Study notes: VH and VL mutations in an antibody against a sulfur carrier protein

The target is the molybdopterin synthase sulfur carrier subunit from Pseudomonadota: MSKPITLLYFAWLRERIGLAHEEIVLPDDVDTVEALIGYLRARGPRYAEALRPHETIRCAINQDFVEAGSRIHANDEVAFFPPVTGG
The starting antibody Fv, each chain numbered sequentially: VH: QVQLVQSGAEVKKPGASVKVSCKASGYTFKYYDIHWVRQAPGQGLEWMGWIYPSNGRTNFAQIFQGRVTLTRDTSISTAYMDLNRLKSDDTAVYYCARSEMYVRGVSHGGMDVWGAGTTVTVSS VL: DIQMTQSPSSLSASVGDRVTITCQASQDINNALNWYQQQPGKAPKLLIYDATNLQTGVPSRFSGSGSGTDFTFTISSLQPEDIGTYYCQQSYLGFTFGGGTKLEIK

The two are predicted to dock like this:
Amino acid sequence: MSKPITLLYFAWLRERIGLAHEEIVLPDDVDTVEALIGYLRARGPRYAEALRPHETIRCAINQDFVEAGSRIHANDEVAFFPPVTGG
Amino acid sequence: QVQLVQSGAEVKKPGASVKVSCKASGYTFKYYDIHWVRQAPGQGLEWMGWIYPSNGRTNFAQIFQGRVTLTRDTSISTAYMDLNRLKSDDTAVYYCARSEMYVRGVSHGGMDVWGAGTTVTVSS
Amino acid sequence: DIQMTQSPSSLSASVGDRVTITCQASQDINNALNWYQQQPGKAPKLLIYDATNLQTGVPSRFSGSGSGTDFTFTISSLQPEDIGTYYCQQSYLGFTFGGGTKLEIK
């Protein structure tokens, strides 16, 4: 079953991806933040470079900071941020 | 151009309420916080609270808890600040300002766009 | 609540001087510290965000440094148009402005 979500990209992520936000529908098997990052990275080089999942990207769901294993539900607002301290 | 346009000056009596509007343009309103910041004559800046228009979530400075209400209408890209039970020391300029979405313990950028301010005068 | 202590509360300097303003947080706020300028009769304007980053369109004579609890804002060569009041502001846990530094040109 498909999951509509909103994606938000902040700071240099926005610049590298070329979008501030987008609305997409996720396949059922993309059910965690980690899986979502993998799914987005497969879209092309801009996404793959901007969203290096093992590095320093921070994520929030509905304004709450979350970990890579956190589950994504339909109508979630998923935000990606550069690291605050990882200069 | 990214812009915040505020409603006009207000003159109120003690005990009344005031509602100030802040209309956004030039960006996607619902995905950025709107802050309210006031400045009494000759004084510094005082943060009052924020609203995240996408979900209506709010947060307030402790001293305003229970007196201030923040709302929005995303269909017209407008945020509102209601302050009730006005006192003479609520006389101030009230600013709205935009920032990237707040997440506790992580913040990116500051209040990068400000309205011109709305003067609220409370006198008997 | 995080308290922000800003120093000095006022200062007077000549065109061309190096100006330094400090801000101290009551607890570690990492780099979640912003600097604003408010010229007389105007709304505040963001100058520096996240302690060290220059906002787009802001002259390079403005800079910020520090992390944790101690932050510094510098104007390398003061210009006549830099008159105004400068505020620091933390965004780590809620939002708090410093008391401001009124800068006058003599």
């Amino acid at each position: 079953m498909s999951k509509p979500i909103t994606l938000l990209y902040f700071a240099w992520l926005r610049e590298r991806i070329g979008l501030a936000h987008e609305e997409i529908v996720l396949p059922d098997d993309v059910d965690t933040v980690e899986a979502l990052i993998g799914y987005l990275r497969a879209r092309g080089p801009r996404y793959a470079e901007a969203l290096r999942p093992h590095e320093t990207i921070r994520c929030a769901i509905n304004q709450d900071f979350v970990e890579a294993g956190s589950r994504i539900h339909a109508n979630d607002e998923v935000a990606f941020f550069p690291p605050v301290t990882g200069g | 151009q990214v812009q915040l346009v505020q409603s006009g000056a207000e003159v109120k009596k003690p005990g009344a309420s005031v509602k100030v509007s802040c209309k956004a343009s030039g960006y996607t309103f619902k995905y950025y916080d709107i802050h309210w910041v006031r400045q009494a004559p000759g004084q510094g800046l005082e943060w009052m609270g924020w609203i995240y228009p996408s979900n209506g979530r709010t947060n307030f400075a402790q001293i305003f808890q229970g007196r201030v209400t923040l709302t929005r209408d995303t269909s017209i890209s407008t945020a509102y600040m209601d302050l009730n039970r006005l006192k003479s020391d609520d006389t101030a300029v009230y600013y709205c300002a935009r920032s990237e979405m707040y997440v506790r313990g992580v913040s990116h950028g500051g209040m990068d766009v400000w309205g011109a301010g709305t003067t609220v005068t409370v006198s008997s | 609540d995080i308290q922000m202590t800003q120093s000095p509360s006022s200062l007077s300097a000549s065109v061309g001087d190096r100006v330094t303003i400090t801000c101290q947080a009551s607890q570690d706020i990492n780099n979640a510290l912003n600097w604003y300028q408010q010229q007389p009769g105007k709304a505040p304007k963001l100058l520096i965000y996240d302690a060290t980053n220059l906002q787009t369109g802001v002259p390079s004579r403005f800079s910020g440094s520090g992390s944790g609890t101690d932050f510094t804002f510098t104007i390398s060569s003061l210009q006549p148009e830099d008159i105004g009041t400068y505020y620091c502001q933390q965004s780590y846990l809620g939002f708090t402005f410093g008391g401001g530094t009124k800068l006058e040109i003599k």
Every structure and every verdict on binding below is computed from modelled complexes; none is a laboratory measurement.

1. Identify the impact of the mutation VH His108 to Leu on the binding strength of this binder.
Result: Binding strength is predicted to increase, and the variant becomes the running best. Position 108 is in CDR-H3, where His108 sits against target Phe81. Leu108 keeps that contact and adds one with target Phe10. A likely reason is that a purely hydrophobic side chain suits two aromatic neighbours better than the more polar His does.

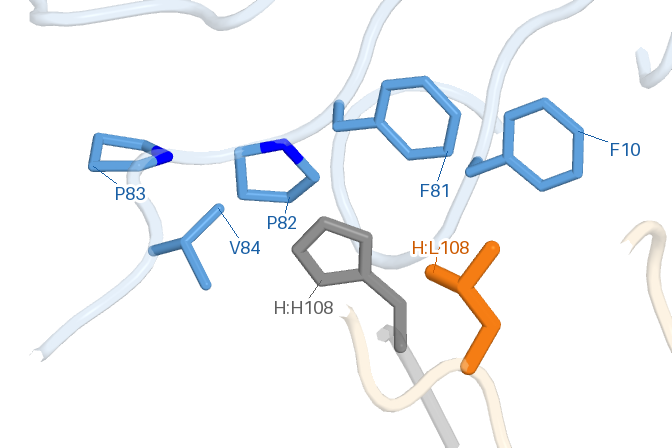
VH His108 to Leu beside target Phe10, Phe81, Pro82, Pro83 and Val84, with the old side chain in gray, the new one in orange and the target's residues in blue. Dashes in these pictures mark polar contacts in a single prediction; the description keeps to bonds found in a majority of the models.

2. For binding to the target, is the VH Met101 to Ser variant an upgrade or a downgrade?
Result: A downgrade, and a large one by prediction; the running best keeps Met101. In CDR-H3, Met101 lies against target Leu8, Phe10 and Gln63. Ser101 has only a hydrogen bond to Gln63. Elsewhere, VH Lys30 gains a salt bridge with target Glu23, while VH Asn55 loses its hydrogen bond to Gln63. The probable cause is that a small polar side chain cannot replace Met's hydrophobic contact.

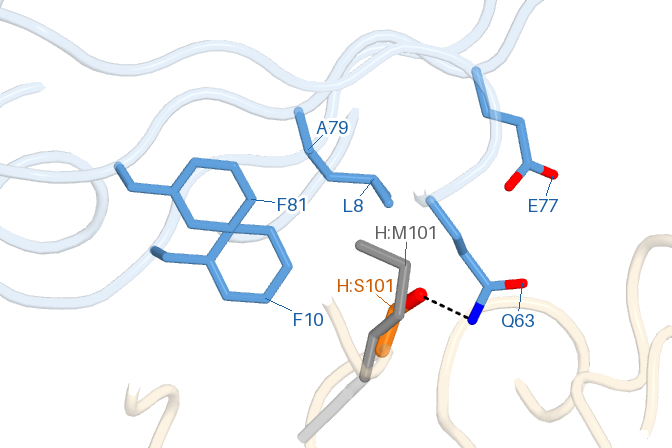
VH Met101 to Ser, shown with target Leu8, Phe10, Gln63, Glu77, Ala79 and Phe81.

3. Statement: the mutation VH Tyr52 to Leu would impair recognition of the target. True?
Result: True, recognition is predicted to be strongly impaired, so Tyr52 stays. This CDR-H2 residue contacts target Gln63 and Glu77 and also hydrogen-bonds to Glu77. With Leu52 the model finds no reliable placement, so its new contacts cannot be read. Leu has neither a hydroxyl nor an aromatic ring, which plausibly accounts for the loss.

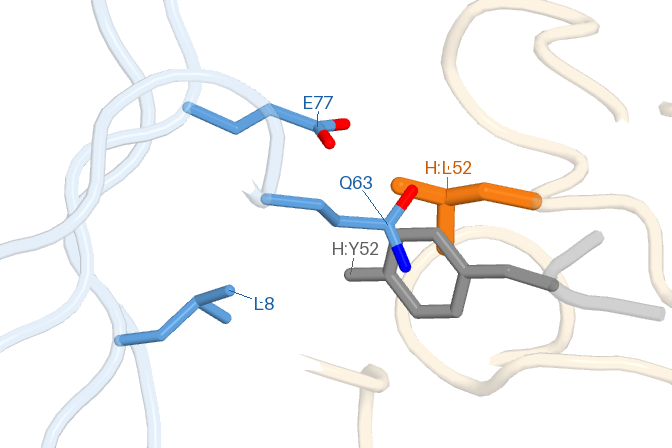
VH Tyr52 to Leu, with target Leu8, Gln63 and Glu77.

4. Identify the impact of VH Trp50 to Arg on the binding strength of this binder.
Result: Binding strength is predicted to be essentially unaffected, and the running best retains Trp50. In the running best, this CDR-H2 residue makes only marginal contact with target Gln63, and Arg50 does the same. Swapping a large aromatic side chain for a charged one probably matters little here because neither engages the target much.

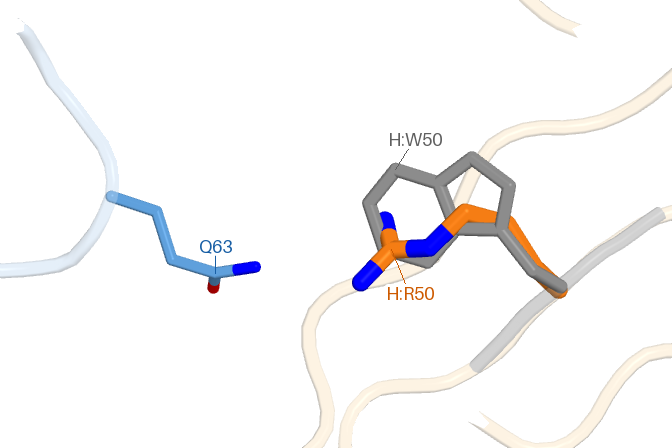
VH Trp50 to Arg, with target Gln63.

5. For binding to the target, is the variant with VH Tyr31 to Phe and VH Asp33 to Asn an upgrade or a downgrade?
Result: An upgrade, by prediction; both mutations are carried forward in the new running best. Both positions are in CDR-H1. Tyr31 contacts target Thr6, Leu8, His21 and Glu77 and hydrogen-bonds to Glu23. Phe31 keeps all four contacts but gives up the hydrogen bond. Residue 33 touches target Gln63 only lightly, as Asp or as Asn. The listed contacts show no gain that explains the improvement, and the two mutations are not separated.

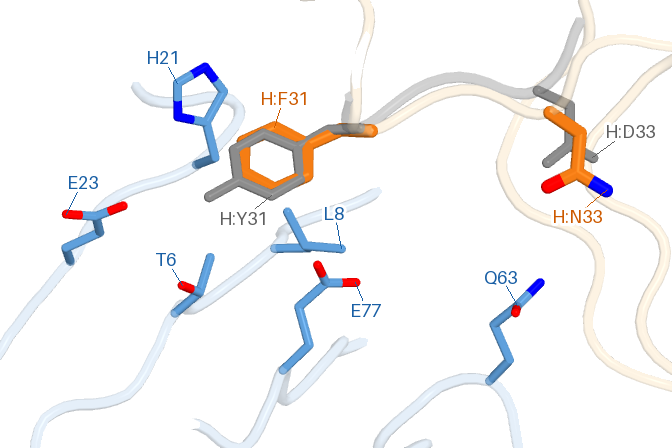
VH Tyr31 to Phe and Asp33 to Asn, with target Thr6, Leu8, His21, Glu23, Gln63 and Glu77.

6. Statement: VH Tyr102 to Asn would impair recognition of the target. True?
Result: True, recognition is predicted to be impaired, and Tyr102 is kept. At this CDR-H3 position it is the residue's backbone, not its side chain, that hydrogen-bonds to target Gln63. With Asn102 that bond disappears, leaving only slight contact. VH Val106 gains contact with target Val84, evidently without making up the difference. Losing the backbone bond is the likeliest explanation.

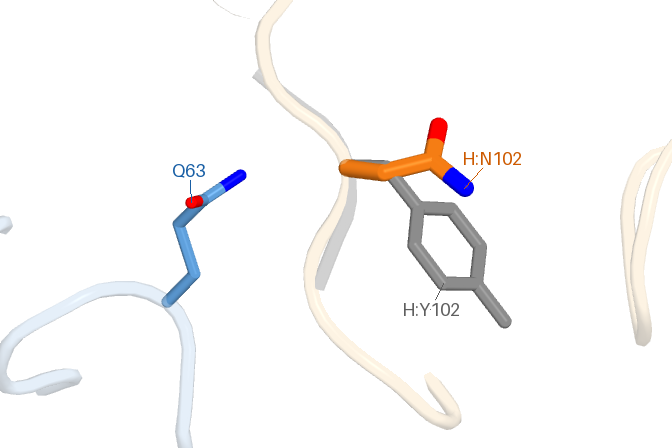
VH Tyr102 to Asn, with target Gln63.

7. Identify the impact of VH Tyr102 to Val together with VH Val103 to Leu on the binding strength of this binder.
Result: Binding strength is predicted to be about the same, so neither mutation is adopted. Val102 preserves the backbone hydrogen bond to target Gln63. Leu103 contacts the same target residues as Val103: Ala60, Gln63, Phe65 and Phe81. Two neighbours each lose a contact, VH Met101 with target Leu8 and VH Leu108 with target Phe81. The steady result fits the survival of the main contacts at both mutated positions.

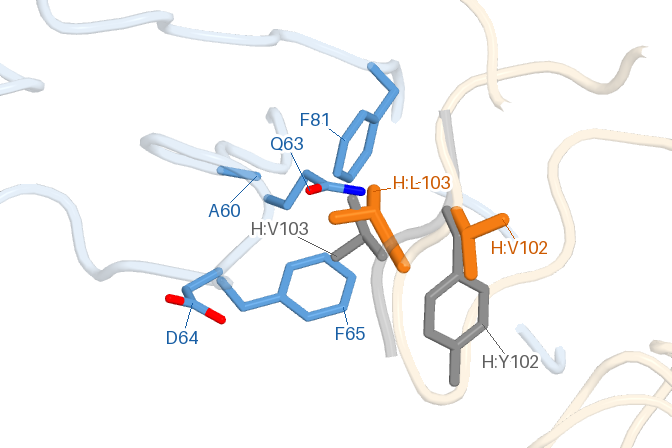
VH Tyr102 to Val and Val103 to Leu, with target Ala60, Gln63, Asp64, Phe65 and Phe81.

8. For binding to the target, is the variant with VH Tyr32 to Phe and VH Ser54 to Arg an upgrade or a downgrade?
Result: A downgrade, by prediction; the running best is unchanged. In CDR-H1, Tyr32 only grazes target Arg14, and Phe32 has no lasting contact. In CDR-H2, Ser54 hydrogen-bonds to target Glu77, whereas Arg54 forms a salt bridge with Glu77, lies against it and hydrogen-bonds to Thr6. VH Lys30 also gains a salt bridge with target Glu23. Against this, VH Thr28 loses its hydrogen bond to target His21, Phe31 its contact with Glu77, and Arg57 its contact with Gln63. Perhaps the new charge pairs do not repay those losses, though the two mutations cannot be told apart.

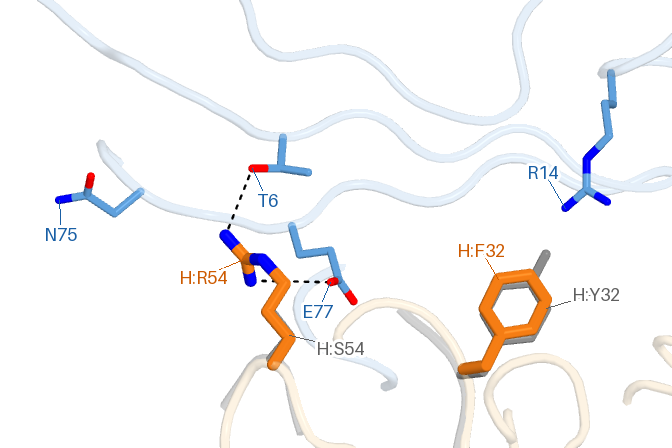
VH Tyr32 to Phe and Ser54 to Arg, with target Thr6, Arg14, Asn75 and Glu77.

9. Statement: VH Arg57 to Leu would impair recognition of the target. True?
Result: True, recognition is predicted to be impaired, and Arg57 remains. This CDR-H2 side chain forms a salt bridge with target Asp64, hydrogen-bonds to the backbone of Asn62 and rests against Gln63. Leu57 manages only a faint contact with Gln63. The simplest reading is that an uncharged side chain cannot pair with the acidic Asp64.

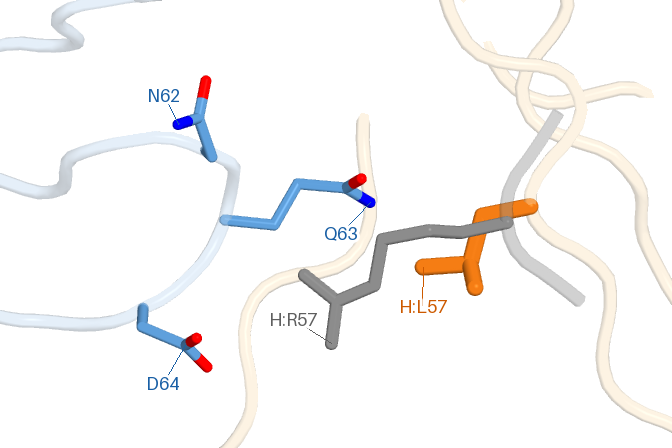
VH Arg57 to Leu, with target Asn62, Gln63 and Asp64.

10. Identify the impact of VH Ser54 to Thr together with VH Tyr102 to Asn on the binding strength of this binder.
Result: Binding strength is predicted to decrease sharply, and the running best stands. Before the change, Ser54 hydrogen-bonds to target Glu77 and the backbone of Tyr102 to target Gln63. Afterwards neither residue can be placed with confidence. Tyr102 to Asn is already predicted to be harmful alone, but that variant's loss is smaller. What Thr54 contributes is unclear, since it still carries a hydroxyl and the contacts offer no explanation.

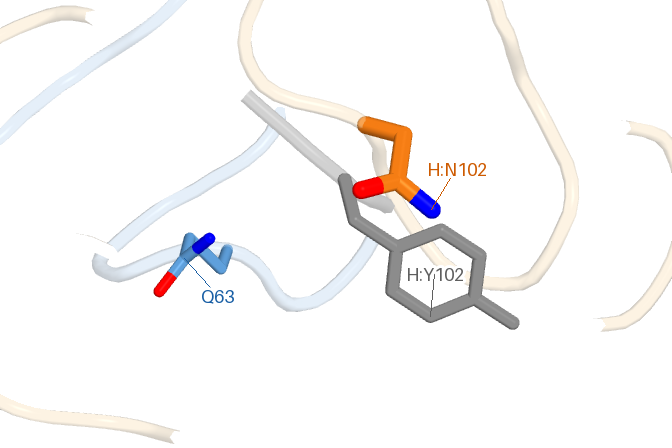
VH Tyr102 to Asn, from the variant that also carries Ser54 to Thr, with target Gln63.

11. For binding to the target, is the VH Thr28 to Leu variant an upgrade or a downgrade?
Result: A downgrade, by prediction, so Thr28 is retained. In CDR-H1, Thr28 both touches target His21 and hydrogen-bonds to it. Leu28 keeps the touch but loses the bond. The likely reason is polarity: Leu's side chain cannot form hydrogen bonds.

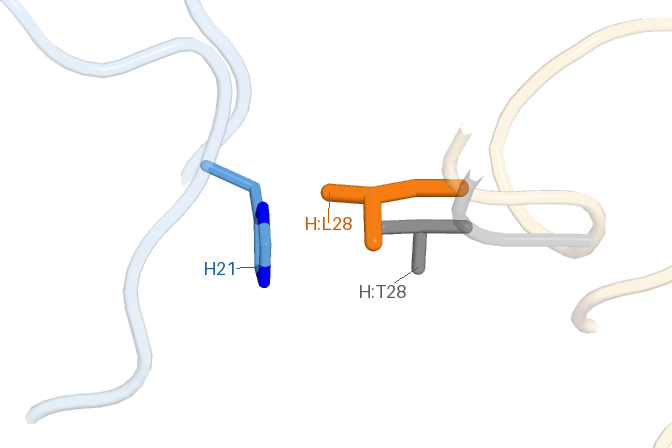
VH Thr28 to Leu, with target His21.

12. Statement: VH Phe31 to Pro would impair recognition of the target. True?
Result: True, recognition is predicted to be severely impaired; Phe31 stays in the running best. Phe31 reaches target Thr6, Leu8, His21 and Glu77 from CDR-H1. For Pro31 the model gives no dependable position. Pro is smaller and has no aromatic ring, so it probably cannot fill the same space.

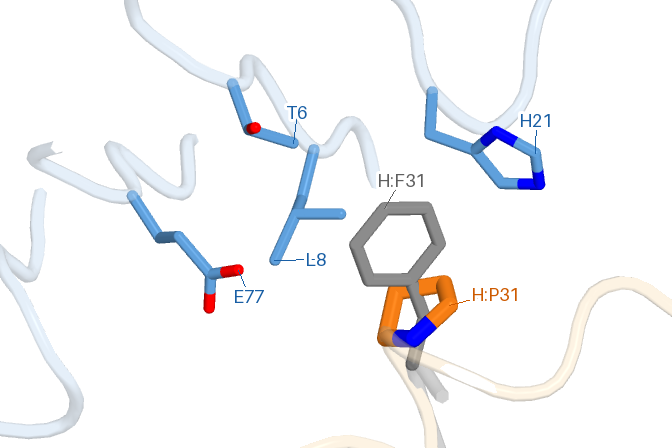
VH Phe31 to Pro, with target Thr6, Leu8, His21 and Glu77.

13. Identify the impact of VH Ser54 to Trp on the binding strength of this binder.
Result: Binding strength is predicted to decrease by a large margin, and Ser54 is kept. The small Ser54 in CDR-H2 hydrogen-bonds to target Glu77. Trp54 cannot be positioned reliably, so its contacts are unknown. Its much greater bulk is a plausible cause.

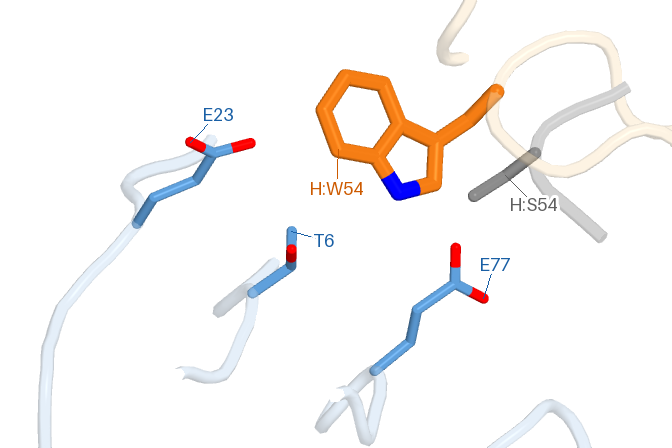
VH Ser54 to Trp, with target Thr6, Glu23 and Glu77.

14. For binding to the target, is the VH Tyr52 to Leu variant an upgrade or a downgrade, now that the running best carries Phe31 and Asn33?
Result: A downgrade, again a large one by prediction, and Tyr52 remains. The contacts at stake are the same: target Gln63 and Glu77, plus the hydrogen bond to Glu77. Leu52 again has no trustworthy placement. The repeat suggests that the need for a polar, aromatic side chain here does not depend on the CDR-H1 changes.

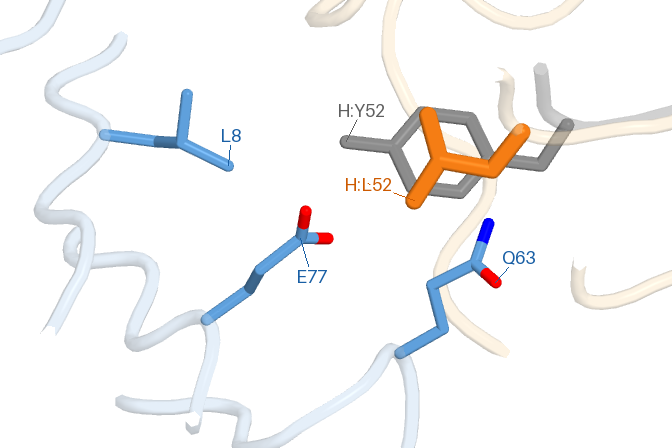
VH Tyr52 to Leu in the later running best, with target Leu8, Gln63 and Glu77.

15. Statement: VH Phe31 to Trp would impair recognition of the target. True?
Result: True, recognition is predicted to be badly impaired, and Phe31 is retained. Phe31 contacts target Thr6, Leu8, His21 and Glu77, while Trp31 has no position the model can support. Trp is aromatic too, so its larger size is the likelier problem.

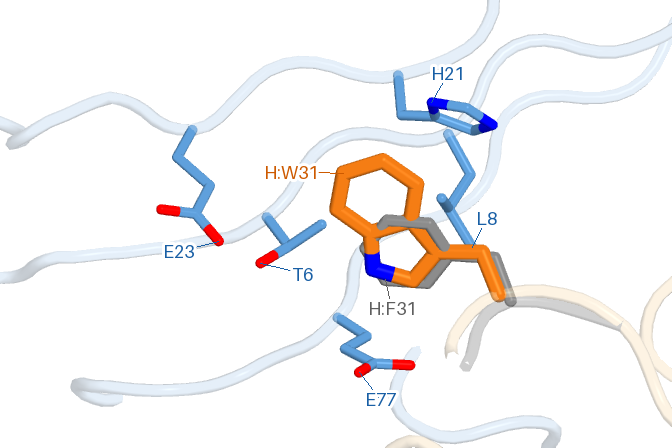
VH Phe31 to Trp, with target Thr6, Leu8, His21, Glu23 and Glu77.

16. Identify the impact of VH Arg57 to Ser together with VH Glu100 to Pro on the binding strength of this binder.
Result: Binding strength is predicted to decrease, and neither mutation is kept. Ser57 hydrogen-bonds to target Gln63 but loses Arg57's salt bridge with Asp64 and its bond to the backbone of Asn62. In CDR-H3, Pro100 still contacts target Phe10 but loses Glu100's salt bridge with Arg14. The backbone bond from VH Tyr102 to target Gln63 goes as well. Two lost charge pairs probably contribute, in shares that cannot be assigned.

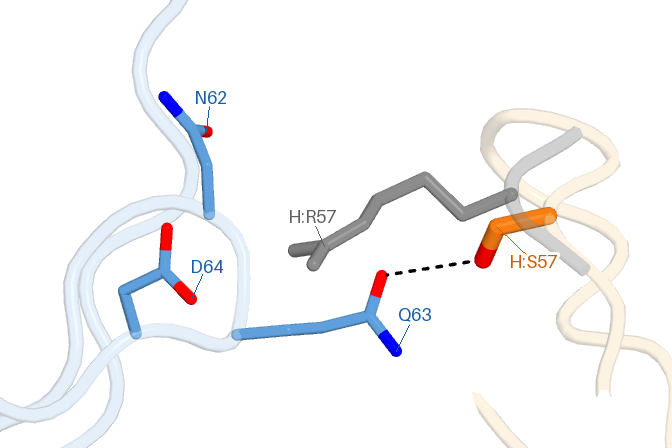
VH Arg57 to Ser, from the variant that also carries Glu100 to Pro, with target Asn62, Gln63 and Asp64.

17. For binding to the target, is the VH Val106 to Tyr variant an upgrade or a downgrade?
Result: An upgrade, by prediction, and it becomes the new running best. In CDR-H3, Val106 contacts only target Phe81. Tyr106 keeps that contact, adds Phe65 and Val84, and its side chain hydrogen-bonds to the backbone of Pro82. A larger aromatic side chain with a hydroxyl probably suits this mostly hydrophobic patch because it offers both surface and a polar group.

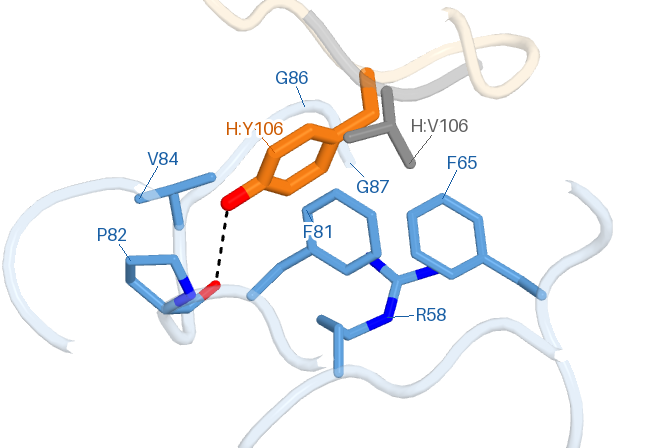
VH Val106 to Tyr, with target Arg58, Phe65, Phe81, Pro82, Val84, Gly86 and Gly87.

The overall best is this last variant, carrying VH Tyr31 to Phe, Asp33 to Asn, Val106 to Tyr and His108 to Leu. It is predicted to bind far better than the starting design: VH: QVQLVQSGAEVKKPGASVKVSCKASGYTFKFYNIHWVRQAPGQGLEWMGWIYPSNGRTNFAQIFQGRVTLTRDTSISTAYMDLNRLKSDDTAVYYCARSEMYVRGYSLGGMDVWGAGTTVTVSS VL: DIQMTQSPSSLSASVGDRVTITCQASQDINNALNWYQQQPGKAPKLLIYDATNLQTGVPSRFSGSGSGTDFTFTISSLQPEDIGTYYCQQSYLGFTFGGGTKLEIK

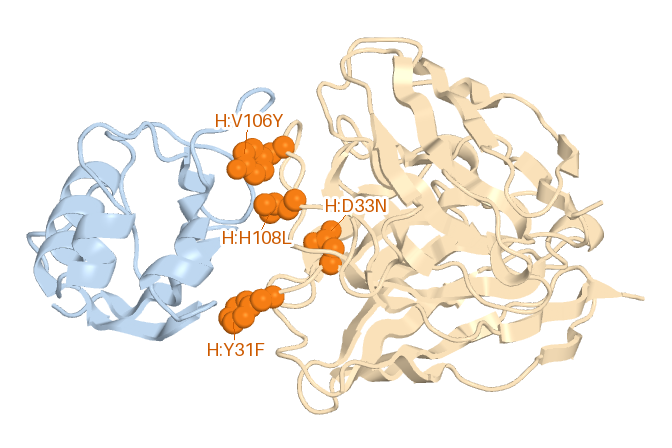
The whole final complex, with the target in pale blue, the binder in pale orange and the side chains that differ from the start as orange spheres.

What does this target want from a binder? The predictions favor a VH-led interface with hydrophobic side chains at its center and polar or charged ones around them. In CDR-H3, Met101, Tyr106 and Leu108 serve the target's Phe10, Phe65 and Phe81; a small polar residue at 101 is best avoided. At 102, what seems to matter is the backbone bond to target Gln63: Asn loses it, while Val, tested alongside Leu103, keeps it.

In CDR-H1, position 31 favors Phe over Pro or Trp; its advantage over Tyr is less certain, because that change came with Asp33 to Asn. Thr28 is worth keeping for its hydrogen bond to target His21. In CDR-H2, position 52 wants Tyr rather than Leu, and position 57 wants Arg to pair with target Asp64. Position 54 favors small Ser: Trp alone is predicted to be very harmful, while Arg and Thr fare poorly only in combinations. Glu100 is probably useful opposite target Arg14, though it was never tested alone. Position 50 appears tolerant, and no VL mutation was tried, so that chain remains an open question.